# Design review: a nanobody against the DDX59 helicase C-terminal domain

The target is the helicase C-terminal domain of human probable ATP-dependent RNA helicase DDX59.

Target sequence: NVRQIILWVEDPAKKKKLFEILNDKKLFKPPVLVFVDCKLGADLLSEAVQKITGLKSISIHSEKSQIERKNILKGLLEGDYEVVVSTGVLGRGLDLISVRLVVNFDMPSSMDEYVHQIGRVGRLGQNGTAITFINNNSKRLFWDIAKRVKPTGSILPPQLLNSP

Starting nanobody, numbered sequentially along the chain: QWQLVESGGGLVQAGGSLRLSCTASGFTIIGLDLGWYRQTAGNEREWVAFIFSSGVTSYADSVKGRFTISRDNAKNTVYLQMNSLKPEDTAVYYCATVAGRGGRGLAYWGQGTPVTVSS

This is the structural model for those sequences.
Amino acid sequence: NVRQIILWVEDPAKKKKLFEILNDKKLFKPPVLVFVDCKLGADLLSEAVQKITGLKSISIHSEKSQIERKNILKGLLEGDYEVVVSTGVLGRGLDLISVRLVVNFDMPSSMDEYVHQIGRVGRLGQNGTAITFINNNSKRLFWDIAKRVKPTGSILPPQLLNSP
Amino acid sequence: QWQLVESGGGLVQAGGSLRLSCTASGFTIIGLDLGWYRQTAGNEREWVAFIFSSGVTSYADSVKGRFTISRDNAKNTVYLQMNSLKPEDTAVYYCATVAGRGGRGLAYWGQGTPVTVSS
Repeated sequence: NVRQIILWVEDPAKKKKLFEILNDKKLFKPPVLVFVDCKLGADLLSEAVQKITGLKSISIHSEKSQIERKNILKGLLEGDYEVVVSTGVLGRGLDLISVRLVVNFDMPSSMDEYVHQIGRVGRLGQNGTAITFINNNSKRLFWDIAKRVKPTGSILPPQLLNSP
Repeated sequence: QWQLVESGGGLVQAGGSLRLSCTASGFTIIGLDLGWYRQTAGNEREWVAFIFSSGVTSYADSVKGRFTISRDNAKNTVYLQMNSLKPEDTAVYYCATVAGRGGRGLAYWGQGTPVTVSS
């Protein structure tokens, strides 16, 4: 099963919140998979993670060759990387990898993508956590998010529930 | 409109120096991470340097020790000081950042400033 946590995080605070999660000994269980919207965002964030936290971090996106992506996935399985930052499209190559923590740093553009991304955790009797950052910029998806997450018993942020 | 505009490129002899500037308009760089990339004809863009909102920097091995990235938040500008230039540094240099819009992290790129290093 996947514990789905929705956090209200304004765009300027997202990086600080991620570092807080990565430093939390109860939440941080490598490998960690972080989803972002764009290739440059993956490169910037993975480098920031490495430089600021010291964790072994790398990005996956379409500008990496198929051979390079395969080597990164092999390295993830062998423990060479603790944090992988991926765009959503290229994250499908990670379907065979069991992770303990997913962070949707950028909220996906659709609920289908959300379900796919959180599906990277919680395999074969293991419990896992998916944390998603949300703010007013994702207002179009608020009803769909509440509909999916509320029955799981997870507490939703009041800013989402009180949105007009 | 949100724009990044590079300047300071030109022709310089090997061993020389140039300072590139990247000025943001329509938004503030405060709180943002920014970087420089470069591109030669027929090749993919190559990462050069990042500067984070904290002031921490990171450099590609090929430029480490020769290039320095810095930021001036009051002028809304990021700089790339390029010293000990080599012909291999010839490229179009691009400034870039990621900023949130509509719940998305979107990439913003400048138009580029050409640098030619003659031997």

All structures and binding effects here are computed rather than measured.

## Round 1: G105A

With G105A, the predicted interface is far worse than that of the reference, which remains the starting design. G105 in CDR3 makes a backbone hydrogen bond to target D37, whereas the mutant cannot be placed reliably. The contacts do not explain why one methyl group costs so much.

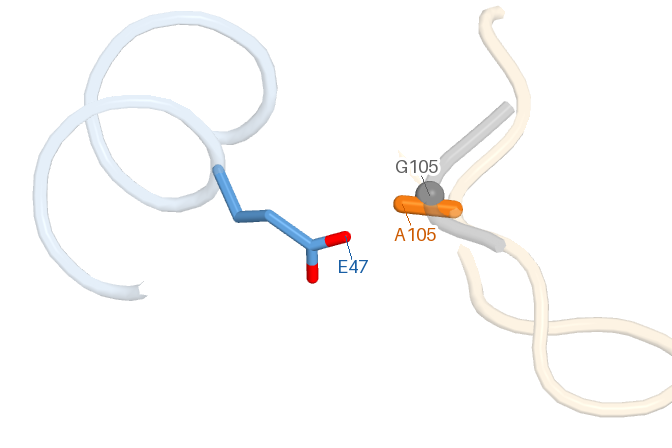
G105A with target E47, the old binder overlaid on the new pose; close-ups show old side chains gray, new ones orange and target residues blue. Each close-up shows one of several predicted models, with close polar atoms joined by dashes; some don't hold up in repeat predictions, and the text doesn't count them.

## Round 2: S58Y, G102H, G103Y, L106M

The predicted outcome of S58Y, G102H, G103Y and L106M is a large loss of binding, and the reference stands. Binder S58 hydrogen-bonds to target E47 and rests against E47 and K51, while the three CDR3 residues only graze the target. The mutant has no dependable pose. Added bulk may be responsible, but no single mutation can be blamed.

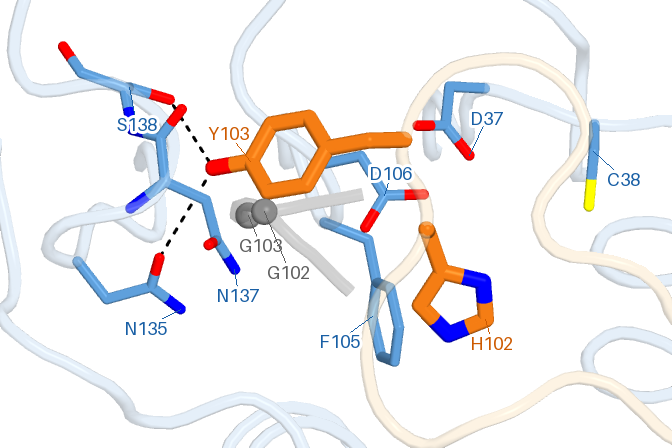
G103Y and G102H, the old binder overlaid on the new pose, with target D37, C38 and N137.

## Round 3: A107E

A107E is predicted to enhance affinity and becomes the reference. Alanine contacts only target L40; glutamate also reaches C38 and hydrogen-bonds to the backbone of K39 and L40. These two residues begin a helix, where exposed backbone amides typically suit a carboxylate. Binder W47 and F50 gain packing against target E47 and L40 respectively, while binder R104 loses its salt bridge to target D37.

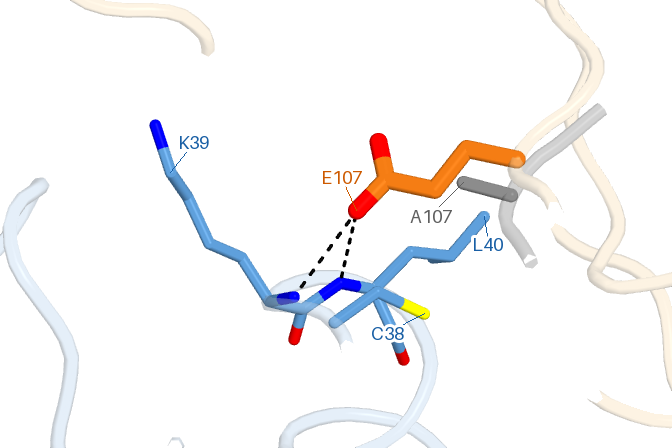
A107E with target C38, K39 and L40.

## Round 4: G105N

Once G105N is made, the binder is expected to grip more tightly than the reference, and the mutation is carried forward. Glycine now only skims target D37 and C38. Asparagine lies against D37 and hydrogen-bonds to target D37 and D106, so its amide plausibly complements this acidic patch.

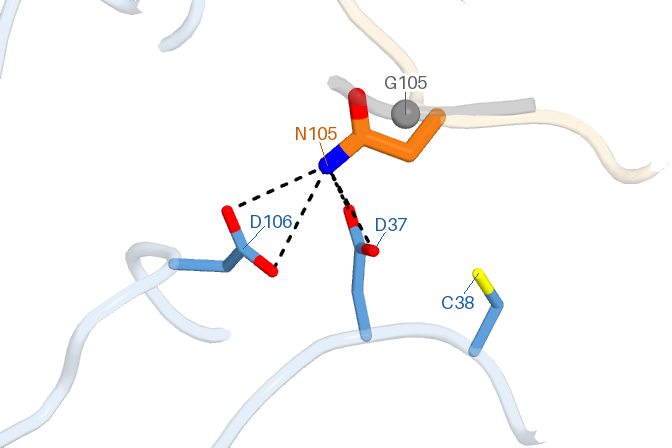
G105N with target D37, C38 and D106.

## Round 5: F50M, F52V, S53E, G103L

With F50M, F52V, S53E and G103L, the modelled interface is far worse, and none is kept. In the reference, the two phenylalanines cover target L40, D43, L44, E47 and A48, while binder S53 and G103 make little contact. No reliable pose emerges. Stripping both rings from this helix is a plausible cause, though it is not isolated.

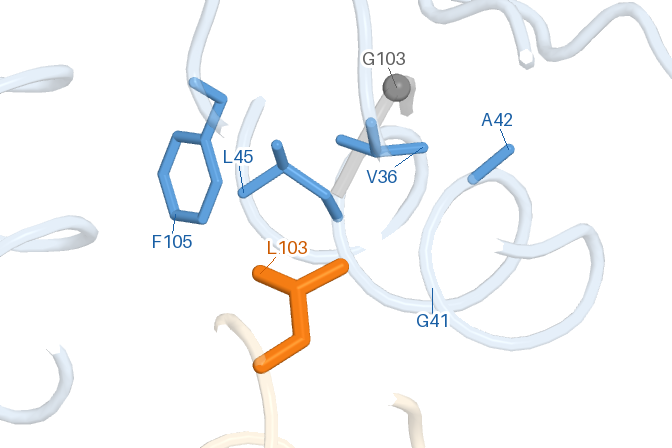
G103L, the old binder overlaid on the new pose, with target V36, L45 and F105.

## Round 6: S53D

The predicted outcome of S53D is no real change in binding, so the reference keeps serine. A glancing contact with target K15 becomes a salt bridge, and binder V56 meets target I52, but binder F50 leaves target L40. The cost of desolvating the charges may offset their attraction.

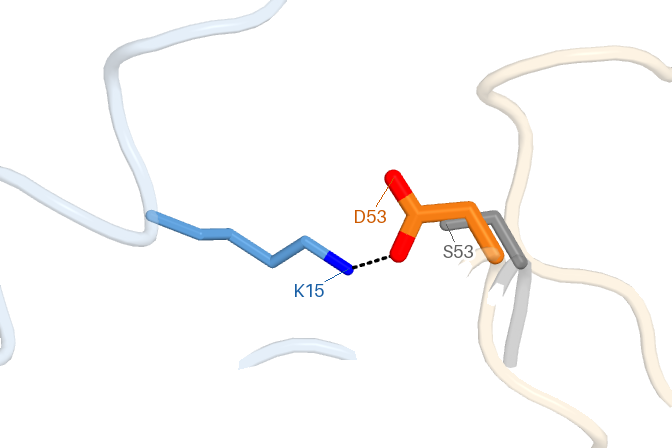
S53D with target K15.

## Round 7: E107D

E107D is computed to reduce affinity and is dropped. Aspartate still contacts target C38 and L40 and bonds to the L40 backbone, but misses K39, probably because it is shorter. Binder N105 also loses its hydrogen bond to target D37. New contacts from binder S53, V56 and R104 to target K15, I52 and D37 apparently do not compensate.

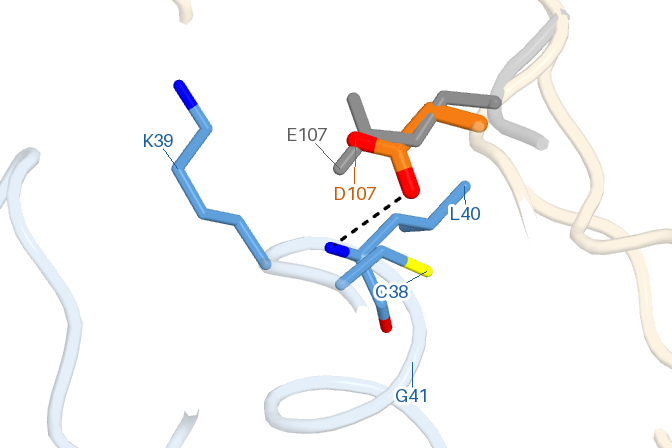
E107D with target C38, K39, L40 and G41.

## Round 8: D33W, F52Y, A96F, E107Q

Once D33W, F52Y, A96F and E107Q are made, the predicted grip is far looser, and the reference is unchanged. The set removes the charge that pairs with target K15, alters the side chains facing target L44 and the K39 backbone, and adds bulk near L40. Without a trustworthy pose, these effects cannot be separated.

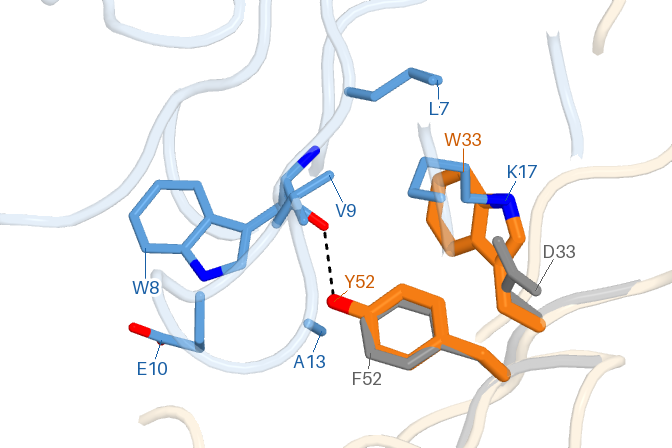
F52Y and D33W, the old binder overlaid on the new pose, with target W8, E10 and K17.

## Round 9: G100Y

The predicted interface with G100Y is about equal to that of the reference, which stays. Glycine has no consistent contact, whereas tyrosine leans on target N137 and hydrogen-bonds to it. Two changes may cancel this: binder V98 loses target L44, and binder E44 approaches the like-charged target E68.

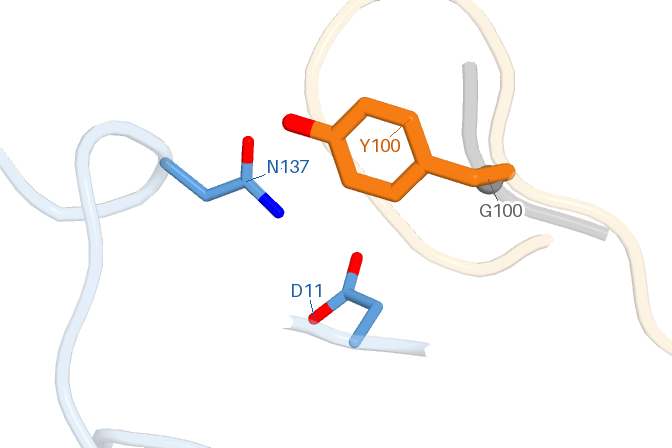
G100Y with target D11 and N137.

## Round 10: G103L

G103L brings no real change in computed binding and is not kept. Like glycine, leucine only brushes target N137, now along with R140, while binder G102 gains a backbone hydrogen bond to N137. The larger side chain seems to find little to bury.

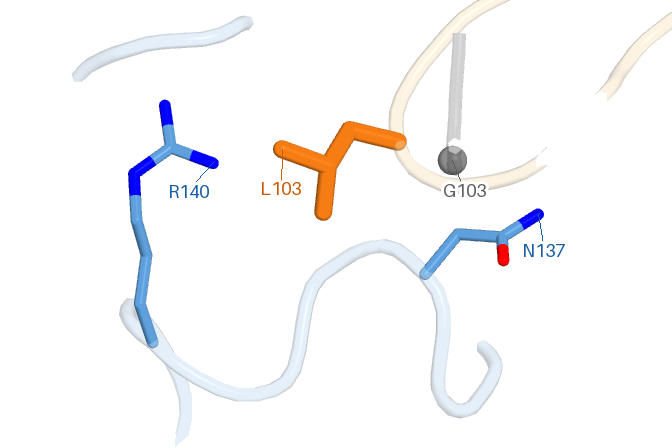
G103L with target N137 and R140.

## Round 11: N105H

N105H is predicted to be affinity-neutral, so asparagine stays. Histidine preserves the packing and hydrogen bond at target D37 and trades a bond with target D106 for one with D11. Binder F50 loses target L40. Either polar side chain appears able to serve this acidic patch.

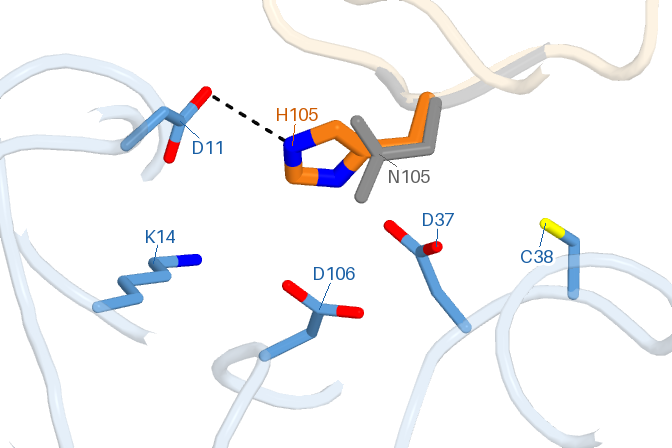
N105H with target D11, D37 and D106.

## Round 12: E107A

After E107A, the binder is expected to grip about as tightly as the reference, which keeps glutamate. Alanine retains only the packing against target L40. Binder R104 gains a salt bridge and a hydrogen bond at target D37, while binder N105 loses its D37 bond but settles against target D106. This rearrangement may compensate, suggesting that the advantage of glutamate in round 3 depends on its neighbours.

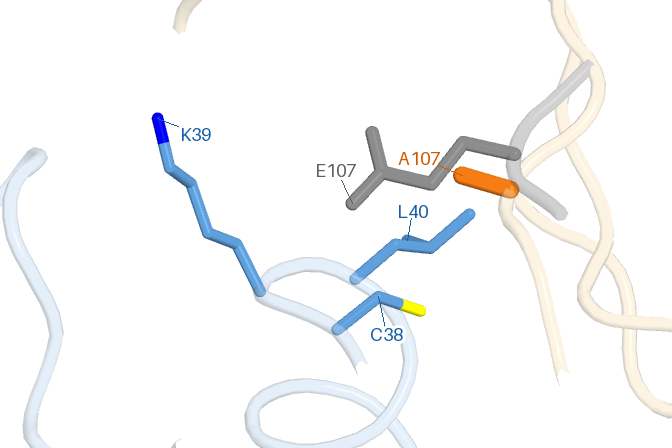
E107A with target C38, K39 and L40.

## Round 13: E107L

With E107L, the computed interface is far worse, and the mutation is discarded. No convincing pose is found. Leucine cannot replace the side-chain hydrogen bonds to the backbone of target K39 and L40, but neither can the tolerated alanine. The likelier problem is nonpolar bulk against those amides.

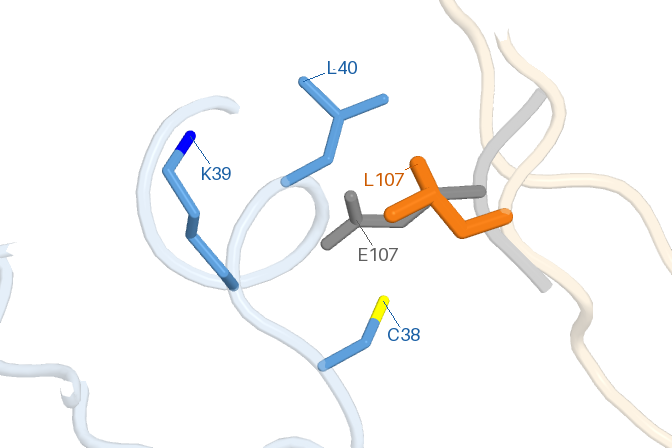
E107L with target C38, K39 and L40.

## Round 14: S53D, V56I, G100Y, N105L

The predicted outcome of S53D, V56I, G100Y and N105L is a gain in binding, and all four enter the reference. Binder D53 forms a salt bridge with target K15, and I56 rests on target K51, both replacing marginal contacts. Y100 nestles against target D11, K14 and D106, hydrogen-bonding to the last two. L105 gives up the bond to target D106, but contacts D37 and C38 and bonds to D37 through its backbone. Binder V98 loses target C38.

S53D and G100Y are each neutral alone. Leucine may free target D106 for the tyrosine, but no mutation can be credited individually.

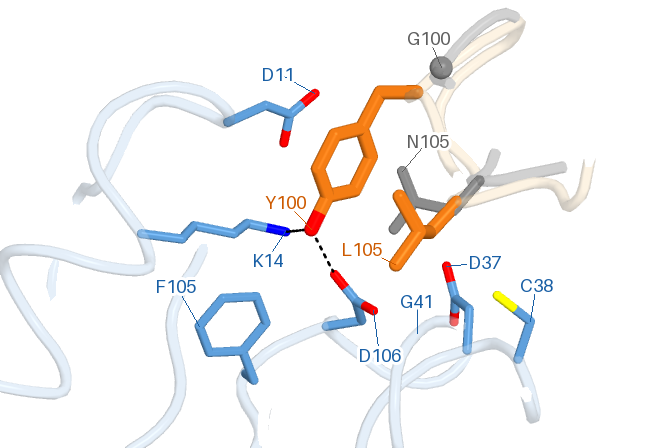
N105L and G100Y with target D11, K14, D37, C38 and D106.

## Round 15: I56T

I56T is modelled as affinity-neutral, and the reference keeps isoleucine. Threonine loses the packing against target K51 and finds no lasting replacement, which suggests that this contact contributes little.

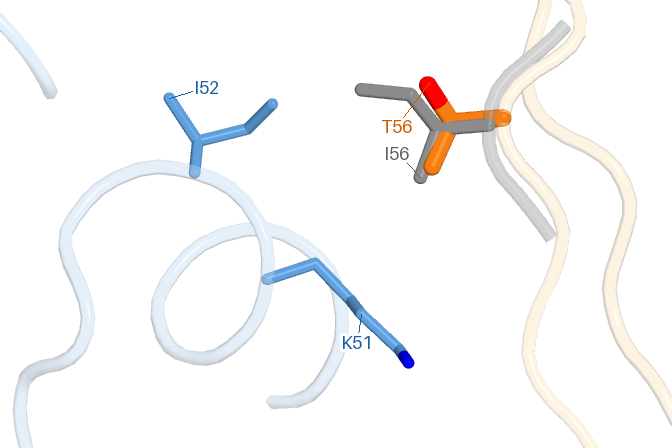
I56T with target K51 and I52.

## Round 16: D33L, T57Q, Y100K, L105Y

Once D33L, T57Q, Y100K and L105Y are made, the expected grip is far looser, and the reference holds. Binder T57 has little contact to lose, but the other mutations remove a salt bridge to target K15, put a positive charge where tyrosine meets target K14, and enlarge the residue at target D37. The pose is too uncertain to apportion blame.

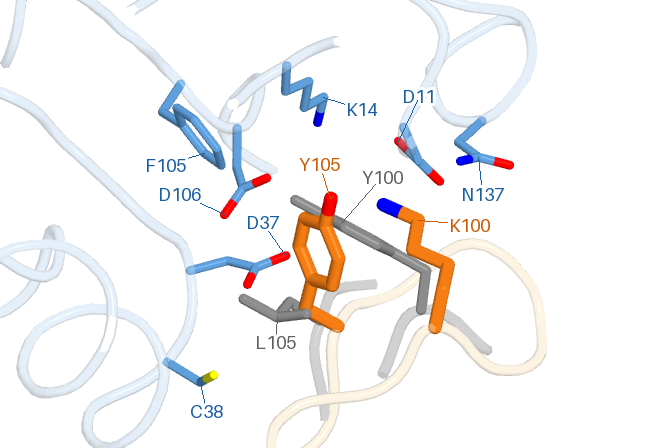
L105Y and Y100K with target D11, K14, D37 and D106.

## The final design and what the target favors

The round 14 design is the best of the series, with predicted binding far better than the start. It carries S53D, V56I, G100Y, G105L and A107E.

Final sequence: QWQLVESGGGLVQAGGSLRLSCTASGFTIIGLDLGWYRQTAGNEREWVAFIFDSGITSYADSVKGRFTISRDNAKNTVYLQMNSLKPEDTAVYYCATVAYRGGRLLEYWGQGTPVTVSS

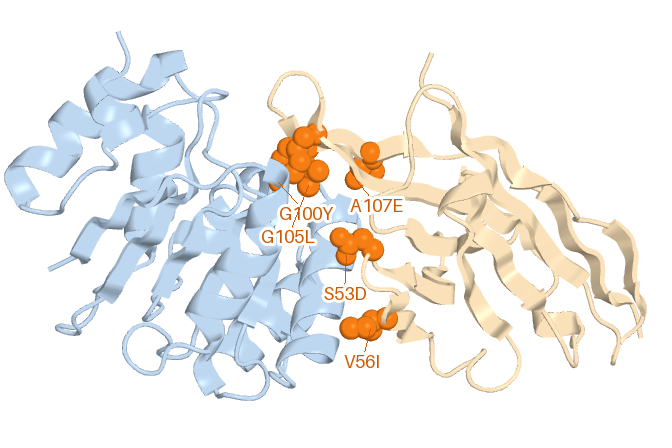
The final complex, with the target pale blue, the binder pale orange and side chains that differ from the start as orange spheres.

The predictions favor aromatic and nonpolar cover for the target helix bearing L40, L44 and E47, supplied by binder Y37, W47, F50, F52, V98 and W109, with a hydrogen bond from S58. Complementary charges surround it: binder D33 and D53 meet target K15, R104 meets target D37, and R45 meets target E63. Most of these roles rest on modelled contacts rather than isolated mutations.

In CDR3, the predictions favor glutamate at binder position 107 to reach the start of that helix, although alanine matches it alongside N105. Position 105 accepts asparagine or histidine, or leucine in the combination that includes Y100. Positions 56 and 103 appear more permissive.

They disfavor aspartate and especially leucine at 107, alanine at 105 in the starting background, and combined mutations that replace binder D33, S58 or the F50 and F52 pair.